Scientist: The target is SH3-domain GRB2-like 3b from Pomacentridae.

Target sequence: MLNTMSRIRGQGRATGYPQTEGMLGDCMLHYGQELGVASEFGGALAGVGEALQQVAQARDSLDVSVKRTFIDPMQELHNSELKDIRYQLKKVNGRRLDFDYKRRRRGKVPTEELRQAWDKFITSKELAERSMFTLLQNDMDQLGRLATLVAALLDFHRSAHRILQGLHGNMQASPAFHSCLLISLY

Starting binder: MTDEEFLELVKAAIRDLDSIFGSDSPLARQVKRAFIRRFNNIIIAGEAVIAFLEMQSDDPESQELIRELRSEIEELREMIRWIESSS

The two are predicted to dock like this:
Amino acid sequence: MLNTMSRIRGQGRATGYPQTEGMLGDCMLHYGQELGVASEFGGALAGVGEALQQVAQARDSLDVSVKRTFIDPMQELHNSELKDIRYQLKKVNGRRLDFDYKRRRRGKVPTEELRQAWDKFITSKELAERSMFTLLQNDMDQLGRLATLVAALLDFHRSAHRILQGLHGNMQASPAFHSCLLISLY
Amino acid sequence: MTDEEFLELVKAAIRDLDSIFGSDSPLARQVKRAFIRRFNNIIIAGEAVIAFLEMQSDDPESQELIRELRSEIEELREMIRWIESSS
């Protein structure tokens, strides 16, 4: 699951997930420039193209932020915690078997050696409990990670809104746009 | 590590947990619930990604990713049922 999400979001976008703003922005900038500096439509088209390129850059920044702040920590926590728990549980099992072996040989094994085997077993069991309590504490952090993802999505949308709002204002302030609107009204 | 390898390690950990602490112990129950919550959260995230991909495009690579995500969600649902039955 996280590997599939990582392929989509952060380290390699699927070829079938095109960045529409970037492709459209490049196209509009290219054809706007081809129409030349005397073309007011060409100038407006290039301006829209540049704004869409900026939105594409903001979306790329969102993808990096989501991977770094959400996906990578989730993968590391997921894999690292399980490995730690398994390591500790394997130790407990080994020390349980050592104690059981020495218990069955009571009378042939010194009492102190049996006591030491028991103490090692109990200590490993306590370490395994700590490893599991760490998992339980990190489980409580899941909501905070989701909140971080939502904040990154909000920041992207705020950036895209700001870019497009600036573009719209520039177009409305253009003498050619103002003249075009007056002709349409009349 | 493959998703199959990961899930087998989780099963092994739960078997060891039950053997060492008892399947009805408060610790065993809490750890099992934590795994279940984590897998449910991953399922919800996967369903959101599927919905996002369906909105954007119907191209073959997006549809293949959707199929992979749906299959992985079903594996997690089976894992949750297995954990629930181990109590």
């Amino acid at each position: 699951m996280l590997n599939t999400m990582s392929r989509i979001r952060g380290q390699g976008r699927a070829t079938g997930y095109p960045q529409t703003e970037g492709m459209l922005g490049d196209c509009m900038l290219h054809y706007g420039q081809e129409l030349g500096v005397a073309s007011e439509f060409g100038g407006a088209l290039a301006g829209v193209g540049e704004a869409l390129q900026q939105v594409a850059q903001a979306r790329d920044s969102l993808d990096v932020s989501v991977k770094r702040t959400f996906i990578d920590p989730m993968q590391e926590l997921h894999n690292s915690e399980l490995k730690d728990i398994r390591y500790q549980l394997k130790k407990v099992n080994g020390r349980r078997l050592d104690f059981d072996y020495k218990r069955r040989r009571r009378g042939k094994v010194p009492t102190e050696e049996l006591r030491q085997a028991w103490d090692k077993f109990i200590t490993s069991k306590e370490l395994a409990e700590r490893s599991m309590f760490t998992l339980l504490q990190n489980d409580m952090d899941q909501l905070g990670r989701l909140a971080t993802l939502v904040a990154a999505l909000l920041d992207f949308h705020r950036s895209a809104h700001r870019i497009l709002q600036g573009l719209h204002g520039n177009m409305q302030a253009s003498p050619a746009f103002h003249s075009c609107l007056l002709i349409s009204l009349y | 590590m493959t998703d199959e390898e990961f899930l087998e390690l989780v099963k092994a950990a739960i078997r060891d947990l039950d053997s060492i602490f008892g399947s009805d112990s408060p610790l065993a129950r809490q750890v099992k619930r934590a795994f279940i919550r984590r897998f449910n959260n991953i399922i919800i995230a996967g369903e959101a990604v599927i919905a996002f991909l369906e909105m954007q495009s119907d191209d073959p690579e997006s549809q293949e990713l959707i199929r992979e995500l749906r299959s992985e969600i079903e594996e997690l649902r089976e894992m949750i049922r297995w954990i629930e039955s181990s109590s």

Colleague: All structures and binding changes here are computed predictions, not experimental observations.

Scientist: What does F6V+I20F+V49F do to the starting binder, our first reference?

Colleague: It is predicted to destabilize the complex greatly, so the reference stays. Binder F6 originally rests against target H78 and L82, I20 against target L89, V92, N93 and K125, and V49 grazes target M5 and I8. The mutant cannot be placed reliably, leaving the responsible mutation unclear.

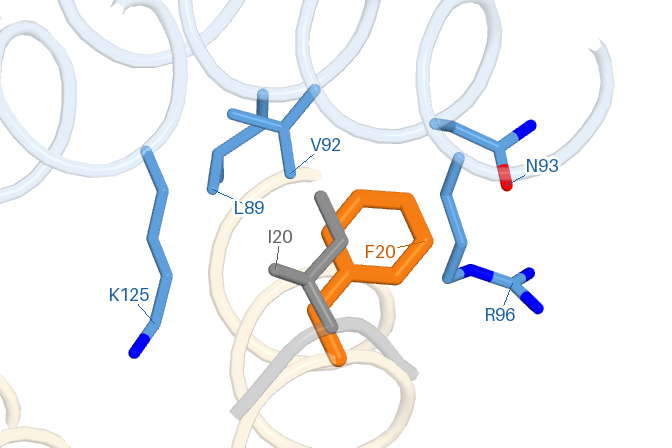
Binder I20F, with the old side chain gray and the new one orange, near target L89, V92, N93 and K125 in blue. The close-ups each come from a single predicted structure, whose polar contacts are dashed; the description keeps to bonds found in a majority of the models.

Scientist: And L17S+R38S+E61D?

Colleague: Strong destabilization is predicted, and the mutant is dropped. In the reference, L17 touches target M132, R38 forms a salt bridge with target E81, and E61 has no lasting partner. The serines plausibly forfeit both interactions, but there is no dependable structure to confirm it.

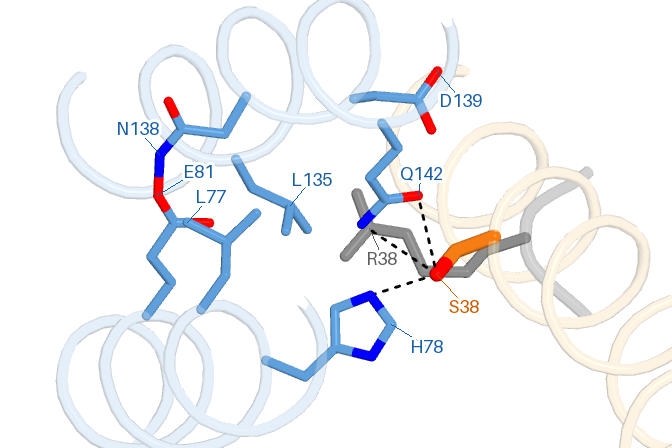
Binder R38S near target E81, L135, D139 and Q142.

Scientist: What about D59S?

Colleague: Predicted stability is about the same, so D59 stays. Neither side chain at this binder loop position holds a contact with the target.

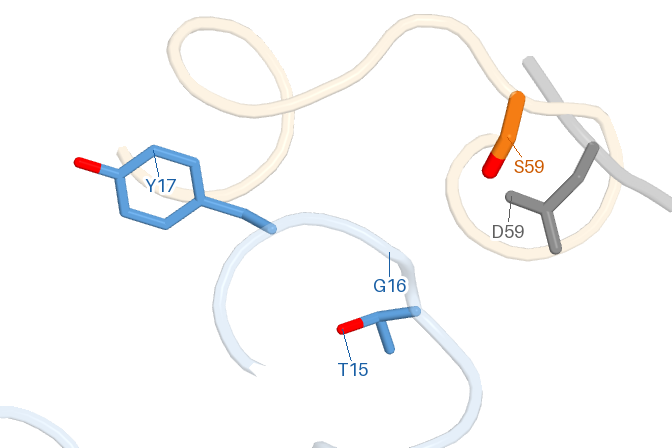
Binder D59S near target T15, G16 and Y17.

Scientist: How does A13I+E72D+L76S fare?

Colleague: It is predicted to stabilize the complex and becomes the reference. In binder helix 1, A13 hardly reaches the target, whereas isoleucine nestles against target L82, I85 and L89. In helix 3, D72 preserves the contact with target M1 and the hydrogen bond to target T4, while S76 gives up leucine's contact with that methionine. Filling the hydrophobic patch may explain the gain, though no mutation is tested alone.

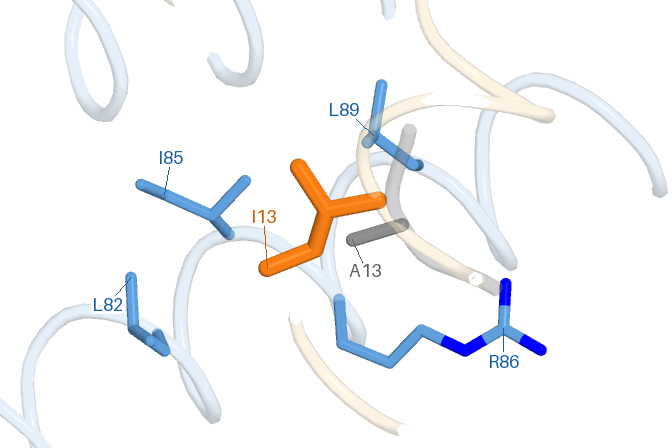
Binder A13I near target L82, I85, R86 and L89.

Scientist: What does F6V do by itself?

Colleague: It leaves predicted stability essentially unchanged and is not kept. Valine only brushes target H78 and L82, where the ring sat, but binder V10 picks up target L82 and binder I73 meets target M1, perhaps compensating.

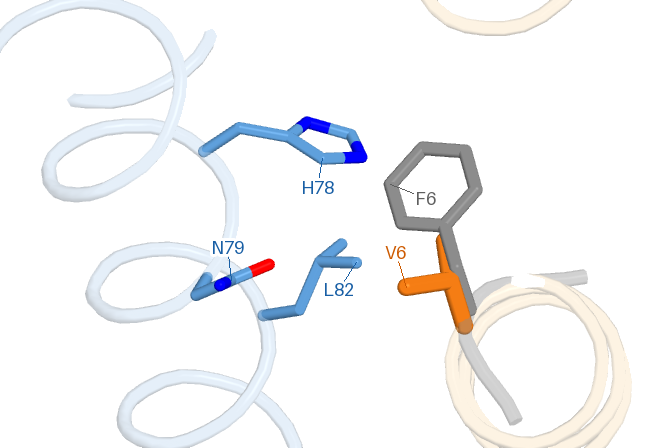
Binder F6V near target H78, N79 and L82.

Scientist: And S57G?

Colleague: The prediction is neutral, so the reference stands. Neither residue in this binder loop engages the target steadily, and binder I20 loses its contact with target N93 at no evident cost.

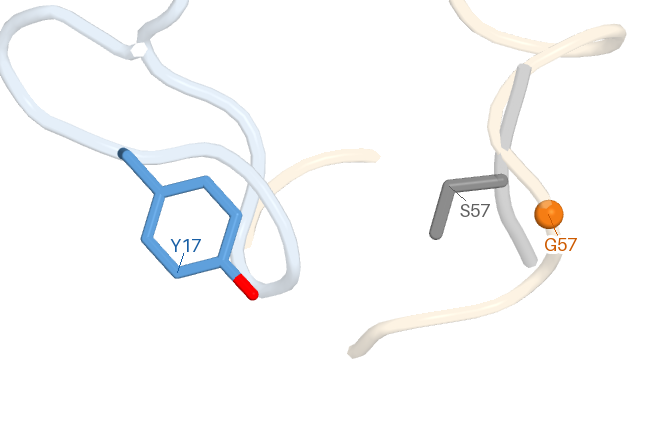
Binder S57G near target Y17.

Scientist: What happens with L65M?

Colleague: The complex is predicted to be about as stable, and leucine stays. In helix 3, methionine retains the contact with target I8 and adds target R7, so more contact does not guarantee a gain.

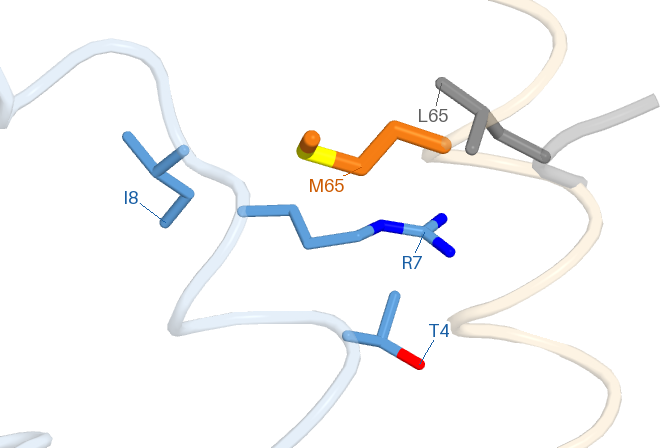
Binder L65M near target T4, R7 and I8.

Scientist: How about V10I+I13F+D72E?

Colleague: That mutant is predicted to destabilize the complex severely and is discarded. Binder position 10 still just skims target L82, and E72 keeps target M1 and T4. F13 retains isoleucine's partners and also reaches target R86, M132 and L135. However, binder L9 loses target R86, binder D16 its hydrogen bond to target N93, and binder R38 its salt bridge to target E81. The bulky ring may wedge the surfaces apart, though its effect is not isolated.

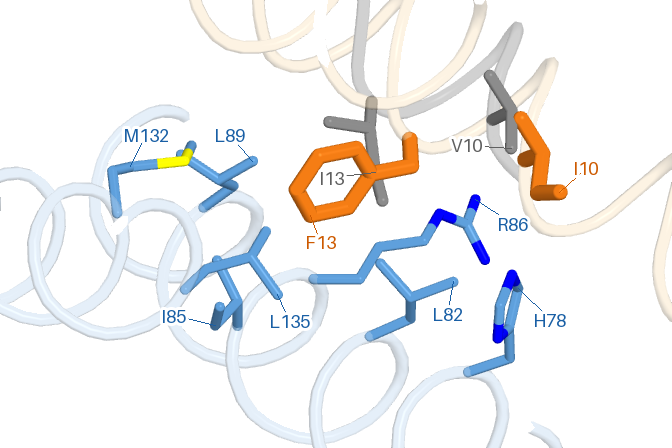
Binder I13F and V10I near target L82, I85, L89, M132 and L135.

Scientist: What comes of V31I+A45G+L65Y?

Colleague: No appreciable change in stability is predicted, and none is adopted. In helix 2, I31 adds target L136 to valine's contact with target M132, while G45 loses a faint touch on target M5. Y65 meets target I8 as leucine does. Small effects could be cancelling.

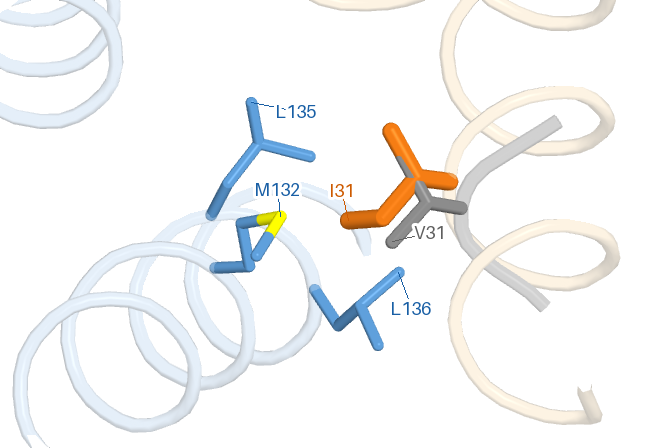
Binder V31I near target M132, L135 and L136.

Scientist: And I42L?

Colleague: This mutation is predicted to stabilize the complex, giving a new reference. Isoleucine in helix 2 contacts only target M1, while leucine also reaches target L2 and H78. The two are equal in size, so branching farther from the backbone probably suits this site. Elsewhere, binder M1, R38 and I44 gain contacts with target H78, Q142 and L146, respectively.

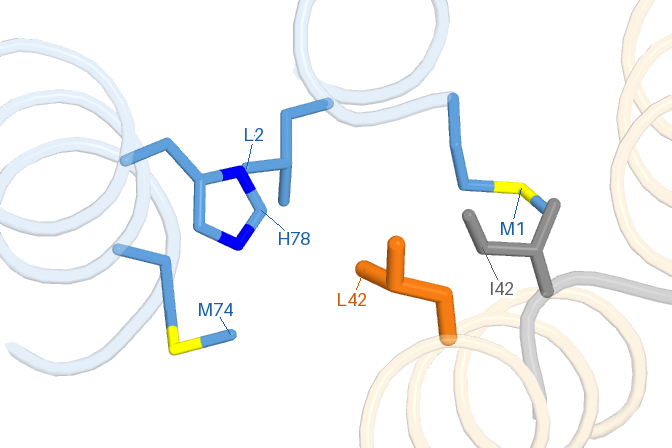
Binder I42L near target M1, L2 and H78.

Scientist: What does I13Y+N41Q+L65I give?

Colleague: A large predicted destabilization, so the reference holds. Beforehand, I13 sits on target L82, I85 and L89, N41 on target L146, and L65 on target R7 and I8. No trustworthy arrangement emerges for the mutant. Both mutants with an aromatic residue at binder position 13 fare badly, suggesting crowding, although each carries other mutations.

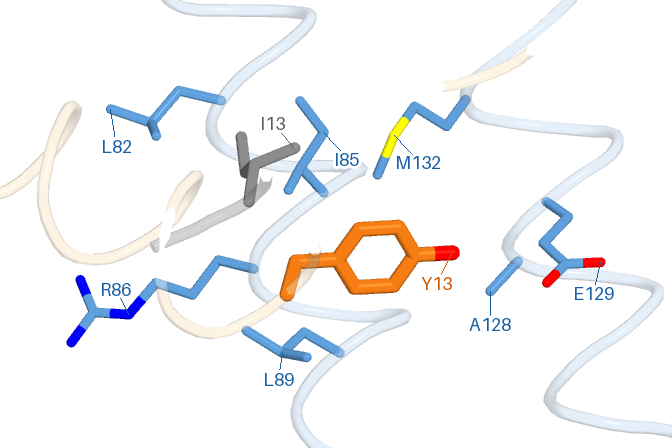
Binder I13Y near target L82, I85, L89 and M132.

Scientist: What about S62T?

Colleague: Predicted stability hardly moves, and serine remains. This helix 3 position has no persistent target contact with either side chain.

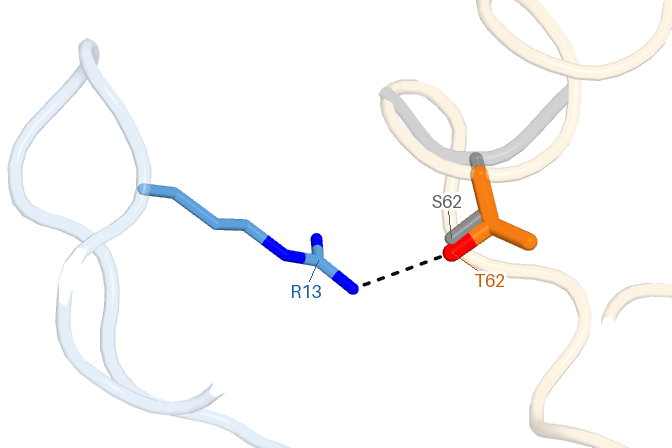
Binder S62T near target R13.

Scientist: How does A12W+D16W+R37I compare?

Colleague: It is predicted neither to stabilize nor to destabilize the complex, and is set aside. W12 extends alanine's contact with target R86 to target L89 and K90. W16 leans on target N93, giving up aspartate's hydrogen bond there, its salt bridge to target R86 and its contact with target L89. I37 loses the salt bridge to target D139. Added packing may offset the lost polar interactions.

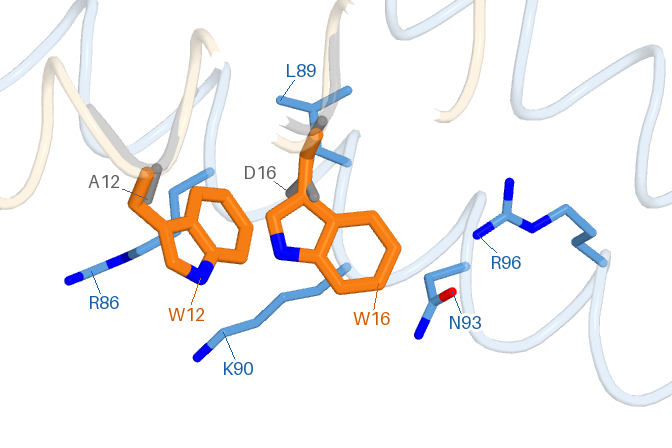
Binder D16W and A12W near target R86, L89, K90 and N93.

Scientist: And I20F alone?

Colleague: It comes out level in predicted stability, so isoleucine stays. The ring keeps target V92 and adds target N93 and R96, while the contact with target K125 becomes a backbone hydrogen bond. Binder D16 and S19 each lose a hydrogen bond. With F6V also tolerated alone, V49F becomes the suspect in the first mutant, although the references differ and the combination could matter.

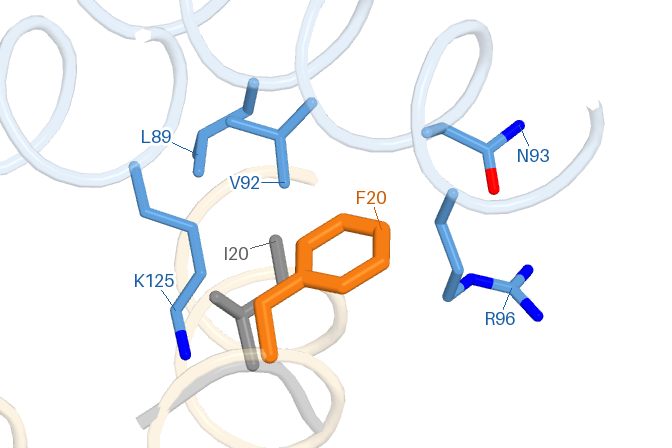
Binder I20F near target V92, N93, R96 and K125.

Scientist: What is the result for L27V+L42H+E61Y?

Colleague: It is predicted to destabilize the complex and is not carried forward. V27 in helix 2 keeps target M132 but loses target E129 and F133. H42 keeps target M1 but loses target L2 and H78. Y61 gains a hydrogen bond to the backbone of target R7, apparently too little to repay the packing of the two leucines.

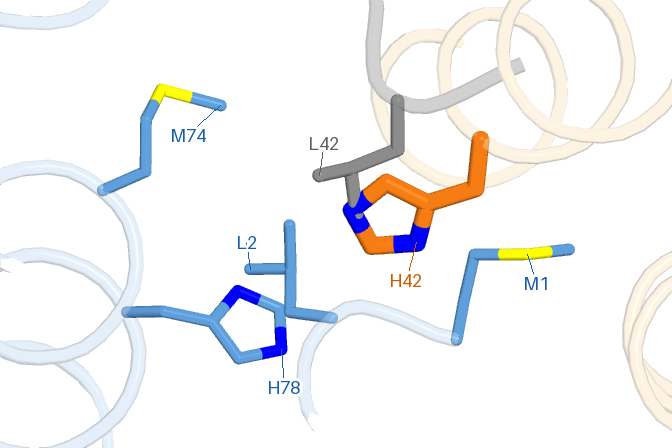
Binder L42H near target M1, L2 and H78.

Scientist: What does E61R do?

Colleague: Little to predicted stability, so glutamate is retained. It lies lightly against target G12 and A14, and arginine merely grazes target Y17. This helix 3 position seems too peripheral for its charge to matter.

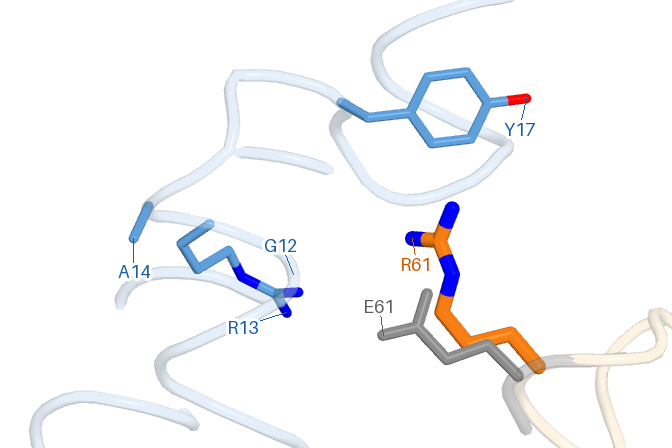
Binder E61R near target G12, A14 and Y17.

Scientist: And D3I?

Colleague: The complex is predicted to be destabilized, so D3 stays. At the start of helix 1, aspartate hydrogen-bonds to target N3 and the backbone of target M1. Isoleucine's side chain can do neither and finds no steady partner, which likely explains the loss. Binder M1 also lets go of target H78 and N79, and binder I44 of target L146.

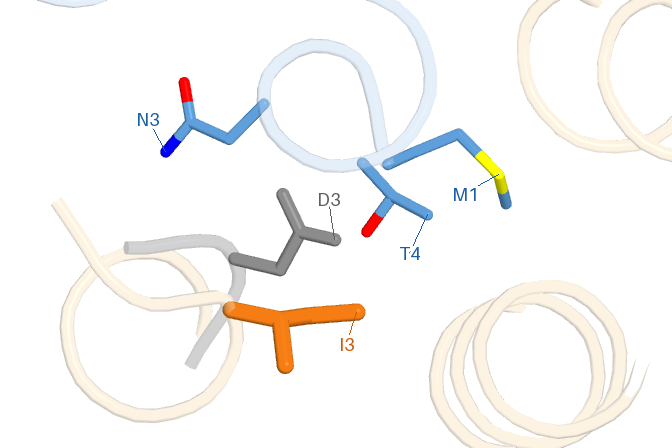
Binder D3I near target M1, N3 and T4.

Scientist: How about T2H+R37F+G46W?

Colleague: Together they are predicted to destabilize the complex, leaving the reference in place. H2 loses threonine's slight touch on target N3, and F37 loses the salt bridge to target D139. Where G46 scarcely meets target M1 and M5, tryptophan contacts target I71. The binder shifts, possibly to accommodate that bulk, and its M1 separates from target N3, H78 and N79. No single mutation can be blamed.

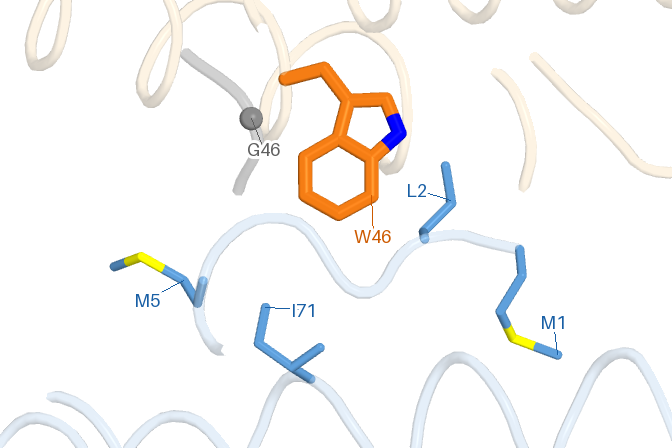
Binder G46W near target M1, M5 and I71.

Scientist: Which design is best overall?

Colleague: The one carrying A13I+I42L+E72D+L76S, predicted to form a more stable complex than the starting binder.

Its sequence: MTDEEFLELVKAIIRDLDSIFGSDSPLARQVKRAFIRRFNNLIIAGEAVIAFLEMQSDDPESQELIRELRSDIEESREMIRWIESSS

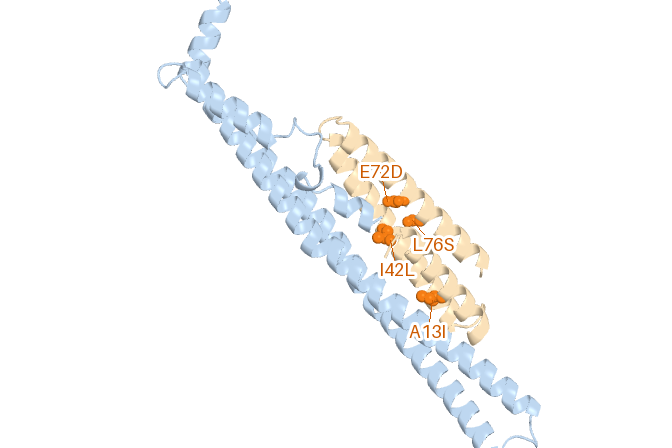
The whole final complex, with the target pale blue, the binder pale orange and side chains that differ from the start as orange spheres.

Scientist: So what does this target want from a binder?

Colleague: The predictions favor well-fitted aliphatic side chains. The clearest case is binder L42 against target M1, L2 and H78. Combined mutations also support binder I13 against target L82, I85 and L89, and binder L27 against target M132 and F133.

Around that packing, they favor a hydrogen-bond acceptor such as aspartate at binder position 3. Binder D16, R37 and R38 supply complementary charges in the modelled complex, although the first two can be replaced in one combination without net loss.

They argue against isoleucine at binder position 3 and, less certainly, against aromatics at 13, bulk at 46 or 49, histidine at 42, and serines at 17 and 38. Single mutations at peripheral binder positions 57, 59, 61 and 62 bring no predicted benefit.